# Mutations in a minibinder against the quinol monooxygenase YgiN

The binder covers a surface of the bacterial quinol monooxygenase YgiN made of helices and the neighbouring strands. Leucine, methionine, valine and phenylalanine side chains give this surface a hydrophobic centre, bordered by polar and charged groups.

Target sequence: MTIKCGLLVRLEAKLGKEQAVADFLAAGVEMTNQEAGTPIWFALKLSPTTFGIFDAFTSEEDRQAHLAGNMAKSLMSRVEEMLAKPPSVEFLDILGMKNKLA

Starting binder, 67 residues: EEVIRYYESGDGLRYVYESELDSSSKYPSVRIYFYRDPETGKITRIEYAFLDENGNVVARYRLEVIQ

All structures and binding outcomes here come from computation rather than measurement. Each step mutates the working design, the best binder so far, and is compared with it.

## 1. L63F

L63F, in the binder's fifth strand, is predicted to weaken binding. Phenylalanine touches target Met76, Pro87 and Val89, as leucine did, but binder Glu64 loses its backbone hydrogen bond to target Pro87. The larger ring may disturb the pairing of the two chains.

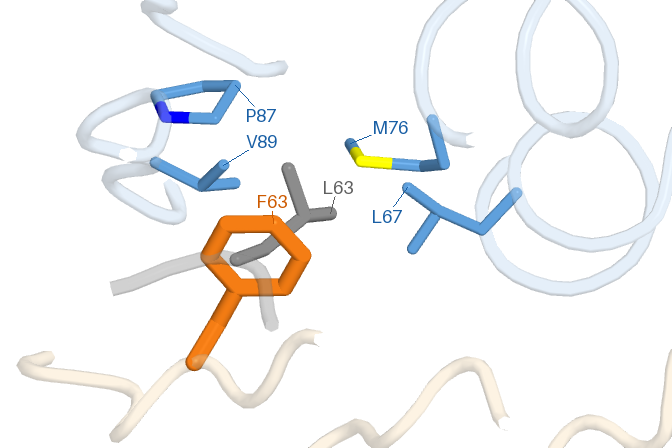
L63F beside target Leu67, Met76, Pro87 and Val89, with the old side chain gray, the new one orange and target residues blue. Dashes in these pictures mark polar contacts in a single prediction; only those that persist from model to model count as bonds in the text.

## 2. E2Q

E2Q is predicted to be harmless, with no clear gain. Glu2, in the binder's first strand, has no steady partner, and glutamine only grazes target Ala68. The starting design is retained.

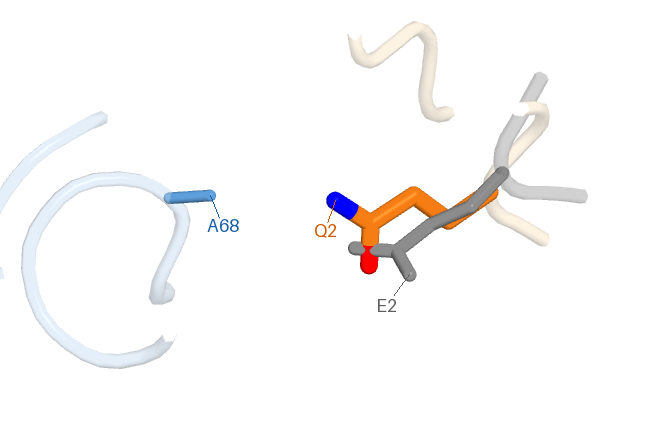
E2Q near target Ala68.

## 3. I32V/L63F

With I32V/L63F, predicted affinity decreases. Valine, in the third strand, keeps isoleucine's contacts with target Ala68 and Lys73, while binder Tyr61 loses target Met76 and Glu80. Shortening position 32 does not rescue L63F.

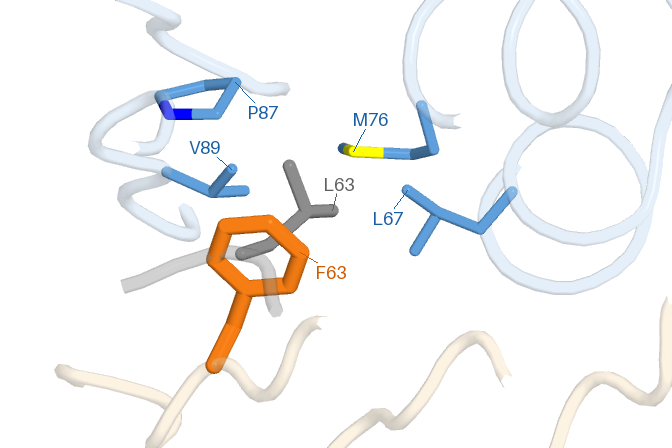
L63F with target Leu67, Met76, Pro87 and Val89.

## 4. Y48H

Y48H leaves the modelled interaction about as strong, and is not kept. Tyrosine, in the fourth strand, hydrogen-bonds to the backbone of target Leu67 and rests against Ala72 and Met76. Histidine gives up that bond and lies against target Lys73 and Met76, so the bond appears dispensable here.

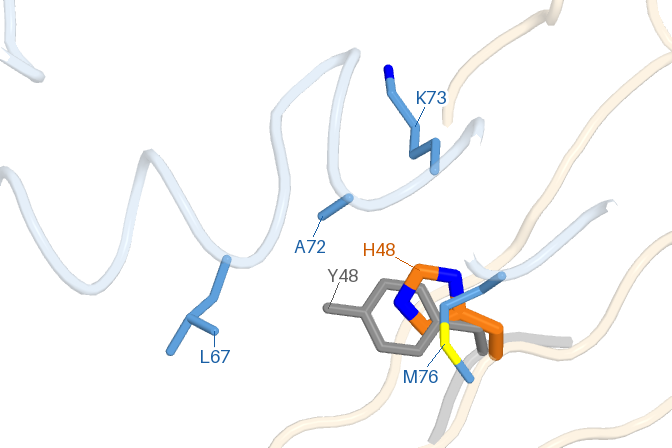
Y48H among target Leu67, Ala72, Lys73 and Met76.

## 5. I46L/L63F

I46L/L63F is predicted to strengthen binding and becomes the working design. Leu46, in the fourth strand, keeps isoleucine's contact with target Phe91 and also reaches Leu67. Phe63 sits against target Met76 and Val89. Salt bridges form from binder Glu2 to target Lys73 and from binder Lys26 to target Glu80.

Since L63F alone is unfavorable, I46L makes the difference in this pair, perhaps because leucine's branching fits the hydrophobic centre better. It is not tested without Phe63.

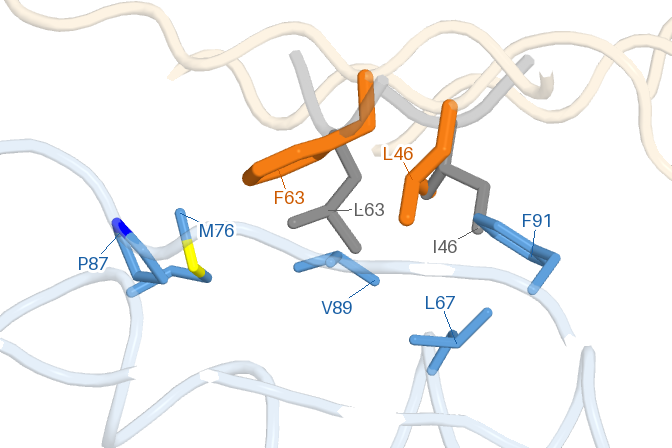
I46L/L63F with target Leu67, Met76, Pro87, Val89 and Phe91, the old binder overlaid on the new pose.

## 6. Y17H/F34T

The modelled interaction gets much weaker with Y17H/F34T. Histidine, in the second strand, keeps target Ala68 but loses tyrosine's hydrogen bond to Gln64. Threonine, in the third strand, bonds to target Gln64 but gives up phenylalanine's contacts with Leu67 and Ala68. Lost nonpolar packing is a plausible cause, though either mutation could be responsible.

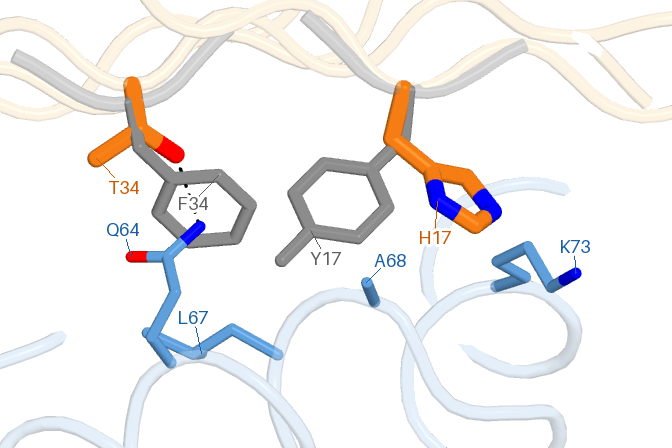
Y17H/F34T facing target Gln64, Leu67, Ala68 and Lys73.

## 7. S19D/I32Y

S19D/I32Y is predicted to be very harmful. Aspartate, in the second strand, replaces serine's hydrogen bond to target Lys73 with a salt bridge, and tyrosine keeps isoleucine's partners, target Ala68 and Lys73. However, the binder shifts, and its Glu2 and Lys26 salt bridges break. The bulky tyrosine may crowd the helix, although its effect is not isolated.

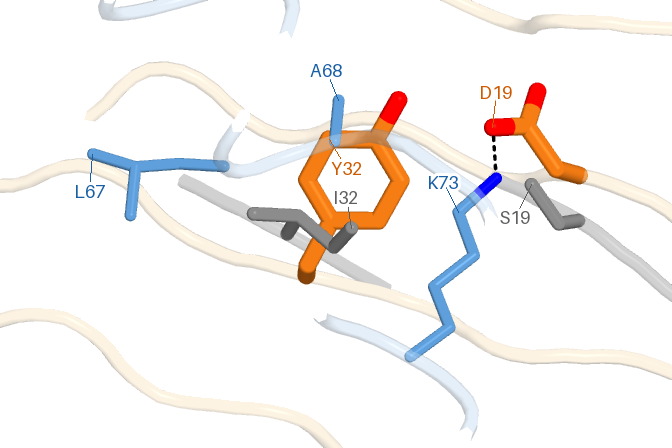
S19D/I32Y beside target Leu67, Ala68 and Lys73.

## 8. Y27F/Y48F

Predicted affinity decreases with Y27F/Y48F, which removes two hydroxyl groups. Loop residue 27 still touches target Ser77. Phe48 cannot bond to the backbone of target Leu67, and packs against Ala72, Lys73 and Met76. Histidine loses that bond without penalty in step 4, so its absence is an incomplete explanation.

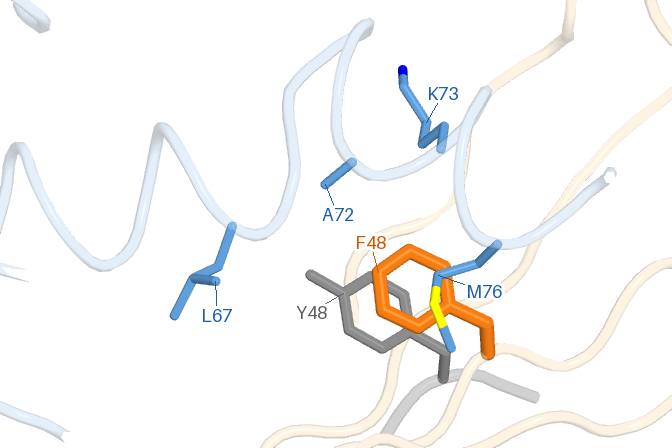
Y48F with target Leu67, Ala72, Lys73 and Met76.

## 9. Y7E

Y7E makes no appreciable difference to predicted affinity and is not adopted. Neither side chain at this first-strand position contacts the target steadily, which probably explains the tolerance.

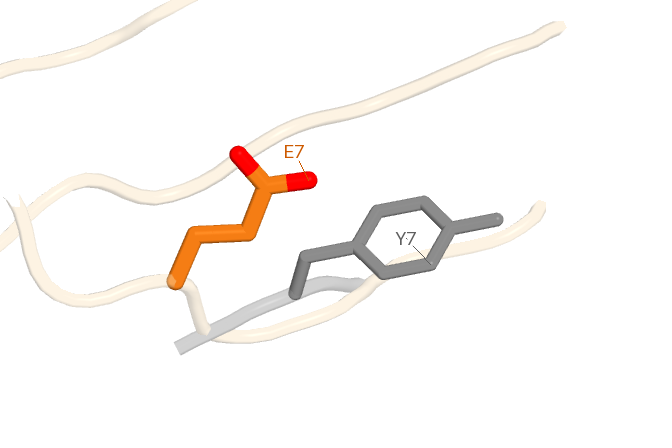
Y7E, the old binder overlaid on the new pose, with no target residue close enough to draw.

## 10. K26L/F50Y

K26L/F50Y is predicted to weaken binding sharply. Leucine in the loop cannot replace lysine's salt bridge to target Glu80 and only brushes Ser77. Tyr50, in the fourth strand, retains packing on target Met76 and Ser77 and adds hydrogen bonds to the backbone of Lys73 and Ser77. The lost charge pair or a poorly accommodated hydroxyl may outweigh these bonds.

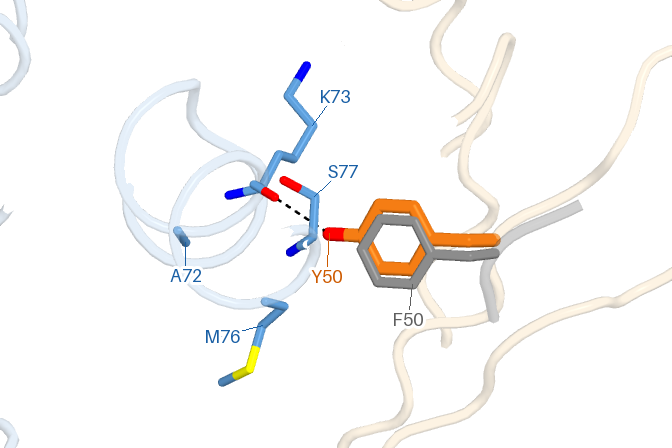
F50Y against target Ala72, Lys73, Met76 and Ser77.

## 11. E2Q

E2Q, now made on the I46L/L63F design, is predicted to be harmful. Here Glu2 has a salt bridge to target Lys73, which neutral glutamine hardly reaches. The contrast with step 2 suggests that the charge matters when it has a partner.

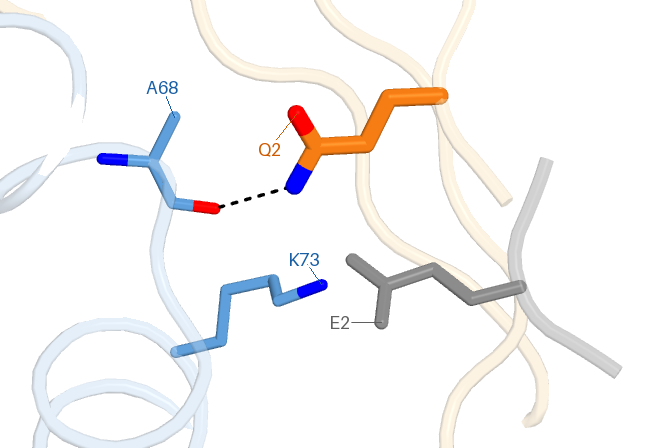
E2Q near target Ala68 and Lys73, the old binder overlaid on the new pose.

## 12. F50R/V65I

With F50R/V65I, predicted affinity decreases steeply. Phe50 had covered target Met76 and Ser77, and Val65, in the terminal loop, target Phe91. The mutant has no reliable pose, so its contacts are unknown. Placing a charge against methionine is the more drastic change and the likelier cause.

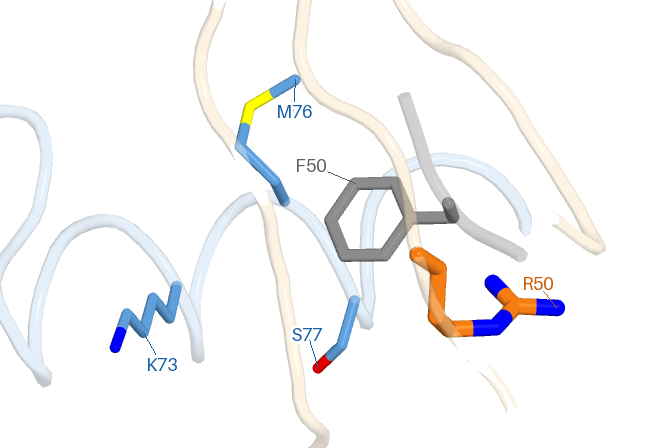
F50R with target Lys73, Met76 and Ser77.

## 13. Y48F/F50I

Y48F/F50I makes the modelled interaction far weaker. Both original rings lie on target Met76, and the mutant again cannot be placed with confidence. Y48F costs less in step 8, hinting that branched isoleucine is a poor substitute for the flat ring at position 50.

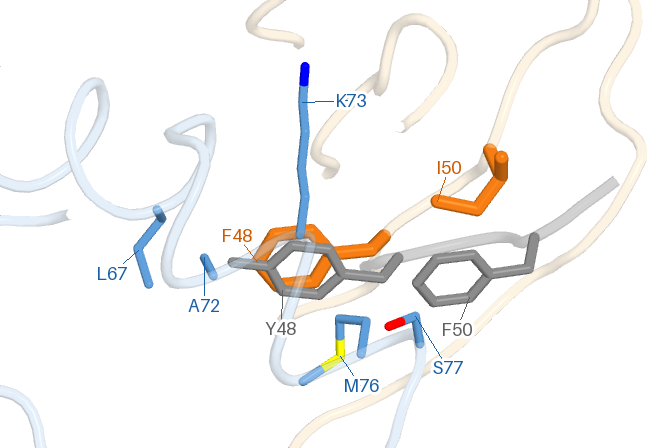
Y48F/F50I with target Leu67, Ala72, Lys73, Met76 and Ser77.

## 14. E2Y/I43Q

E2Y/I43Q is predicted to be strongly harmful. Tyrosine trades the salt bridge to target Lys73 for packing and a backbone hydrogen bond at Ala68. In the loop, isoleucine touches target Glu60, Gln64 and Phe91, whereas glutamine keeps only Phe91. Both losses may contribute.

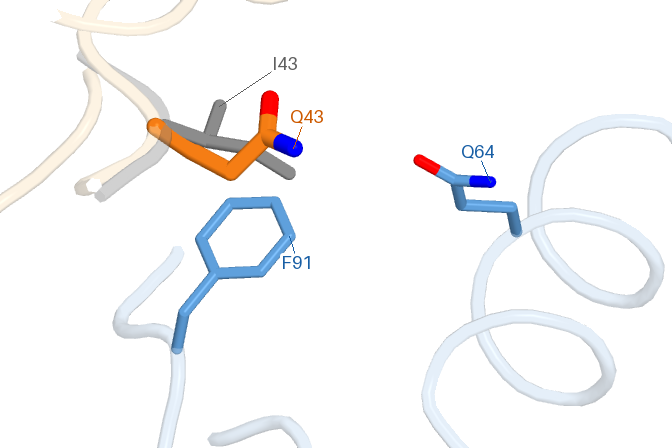
I43Q beside target Gln64 and Phe91, the old binder overlaid on the new pose.

## 15. F34A

F34A alone greatly decreases predicted affinity. The ring had covered target Gln64, Leu67 and Ala68, while alanine makes no steady contact. The binder shifts and loses the salt bridges from its Glu2 and Lys26. Together with step 6, this suggests that Phe34 anchors the sheet on the helix.

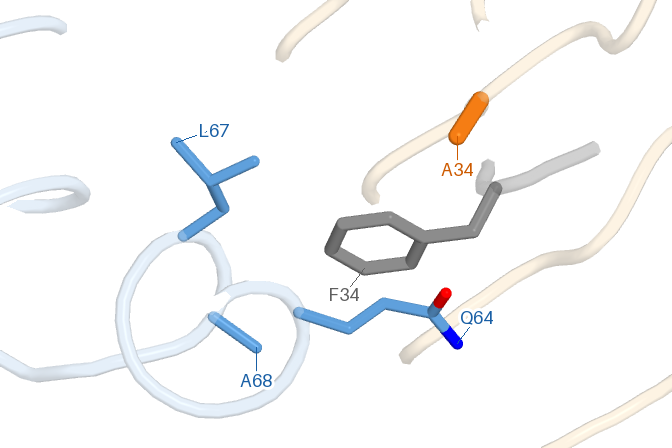
F34A facing target Gln64, Leu67 and Ala68.

## 16. R36L

R36L is predicted to be helpful and joins the working design. Arginine, in the third strand, packs against target Glu60, forms a salt bridge with Glu61 and hydrogen-bonds to Gln64. Leucine only skims target Gln64, which instead bonds to binder Tyr15 and the backbone of binder Gly41. Binder Tyr17 moves its hydrogen bond to target Lys73, and the Glu2 salt bridge disappears. Removing the long side chain may let its neighbours settle more favorably.

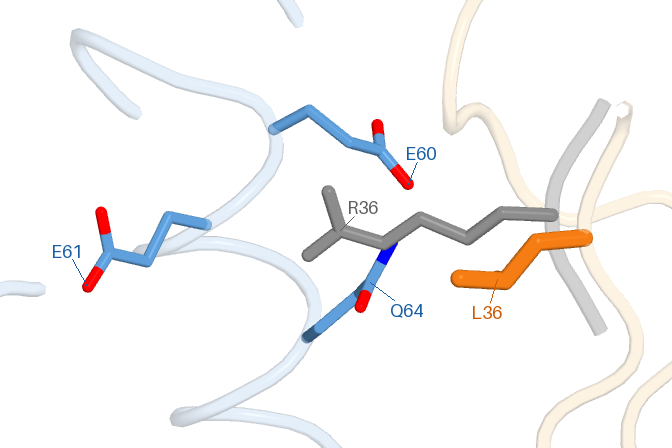
R36L near target Glu60, Glu61 and Gln64.

## 17. I32V/L36K

I32V/L36K is predicted to weaken binding substantially. Valine keeps target Ala68 and adds Lys73. Lysine hydrogen-bonds to target Gln64, while the bonds from binder Tyr15 to target Gln64 and binder Tyr17 to target Lys73 vanish. Like arginine, lysine may compete for this glutamine, though I32V could share the cost.

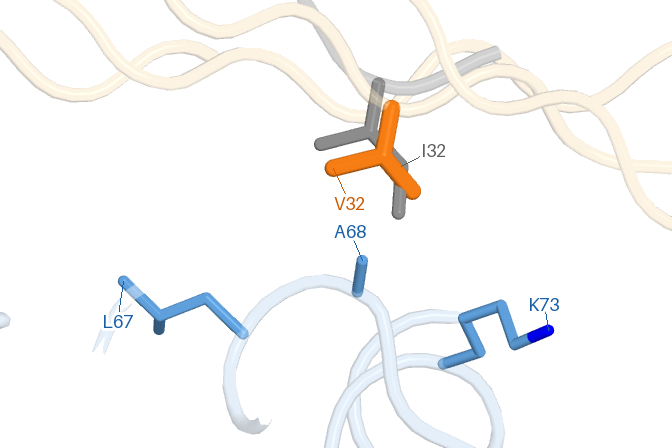
I32V beside target Leu67, Ala68 and Lys73.

## The best design and what the target favors

The best design is that of step 16, carrying R36L/I46L/L63F. Its predicted affinity is far higher than at the start, and its interface is modelled with confidence.

Final sequence: EEVIRYYESGDGLRYVYESELDSSSKYPSVRIYFYLDPETGKITRLEYAFLDENGNVVARYRFEVIQ

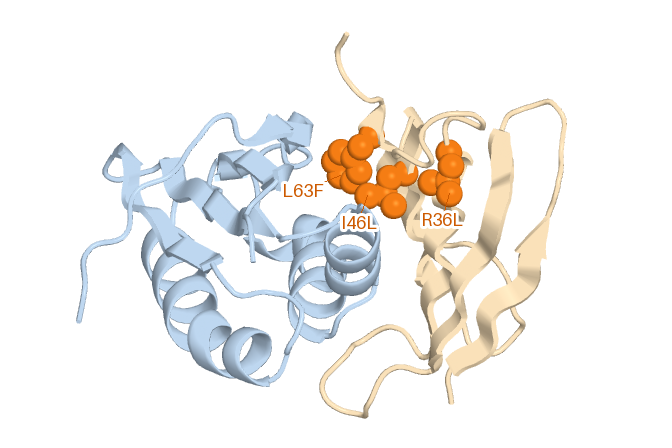
The final complex, with the target pale blue, the binder pale orange and side chains that differ from the start as orange spheres.

The predictions favor a binder sheet with hydrophobic side chains over target Leu67, Met76, Val89 and Phe91. Binder Phe34 has the clearest individual support. Leucine suits position 46, and Phe63 is favorable only in its company. Position 48 accepts tyrosine or histidine, while Phe50 and Ile43 appear worth preserving, on evidence from paired mutations.

At the polar border, the favored arrangement has binder Tyr15 bonding to target Gln64, binder Tyr17 and Ser19 bonding to target Lys73, and binder Lys26 pairing with target Glu80. Leucine is preferred to a long basic residue at binder position 36.

The predictions argue against shrinking binder position 34 or removing a charge that has a partner and, less directly, against bulk at position 32 or charge at position 50. An added hydrogen bond or salt bridge does not by itself ensure stronger predicted binding.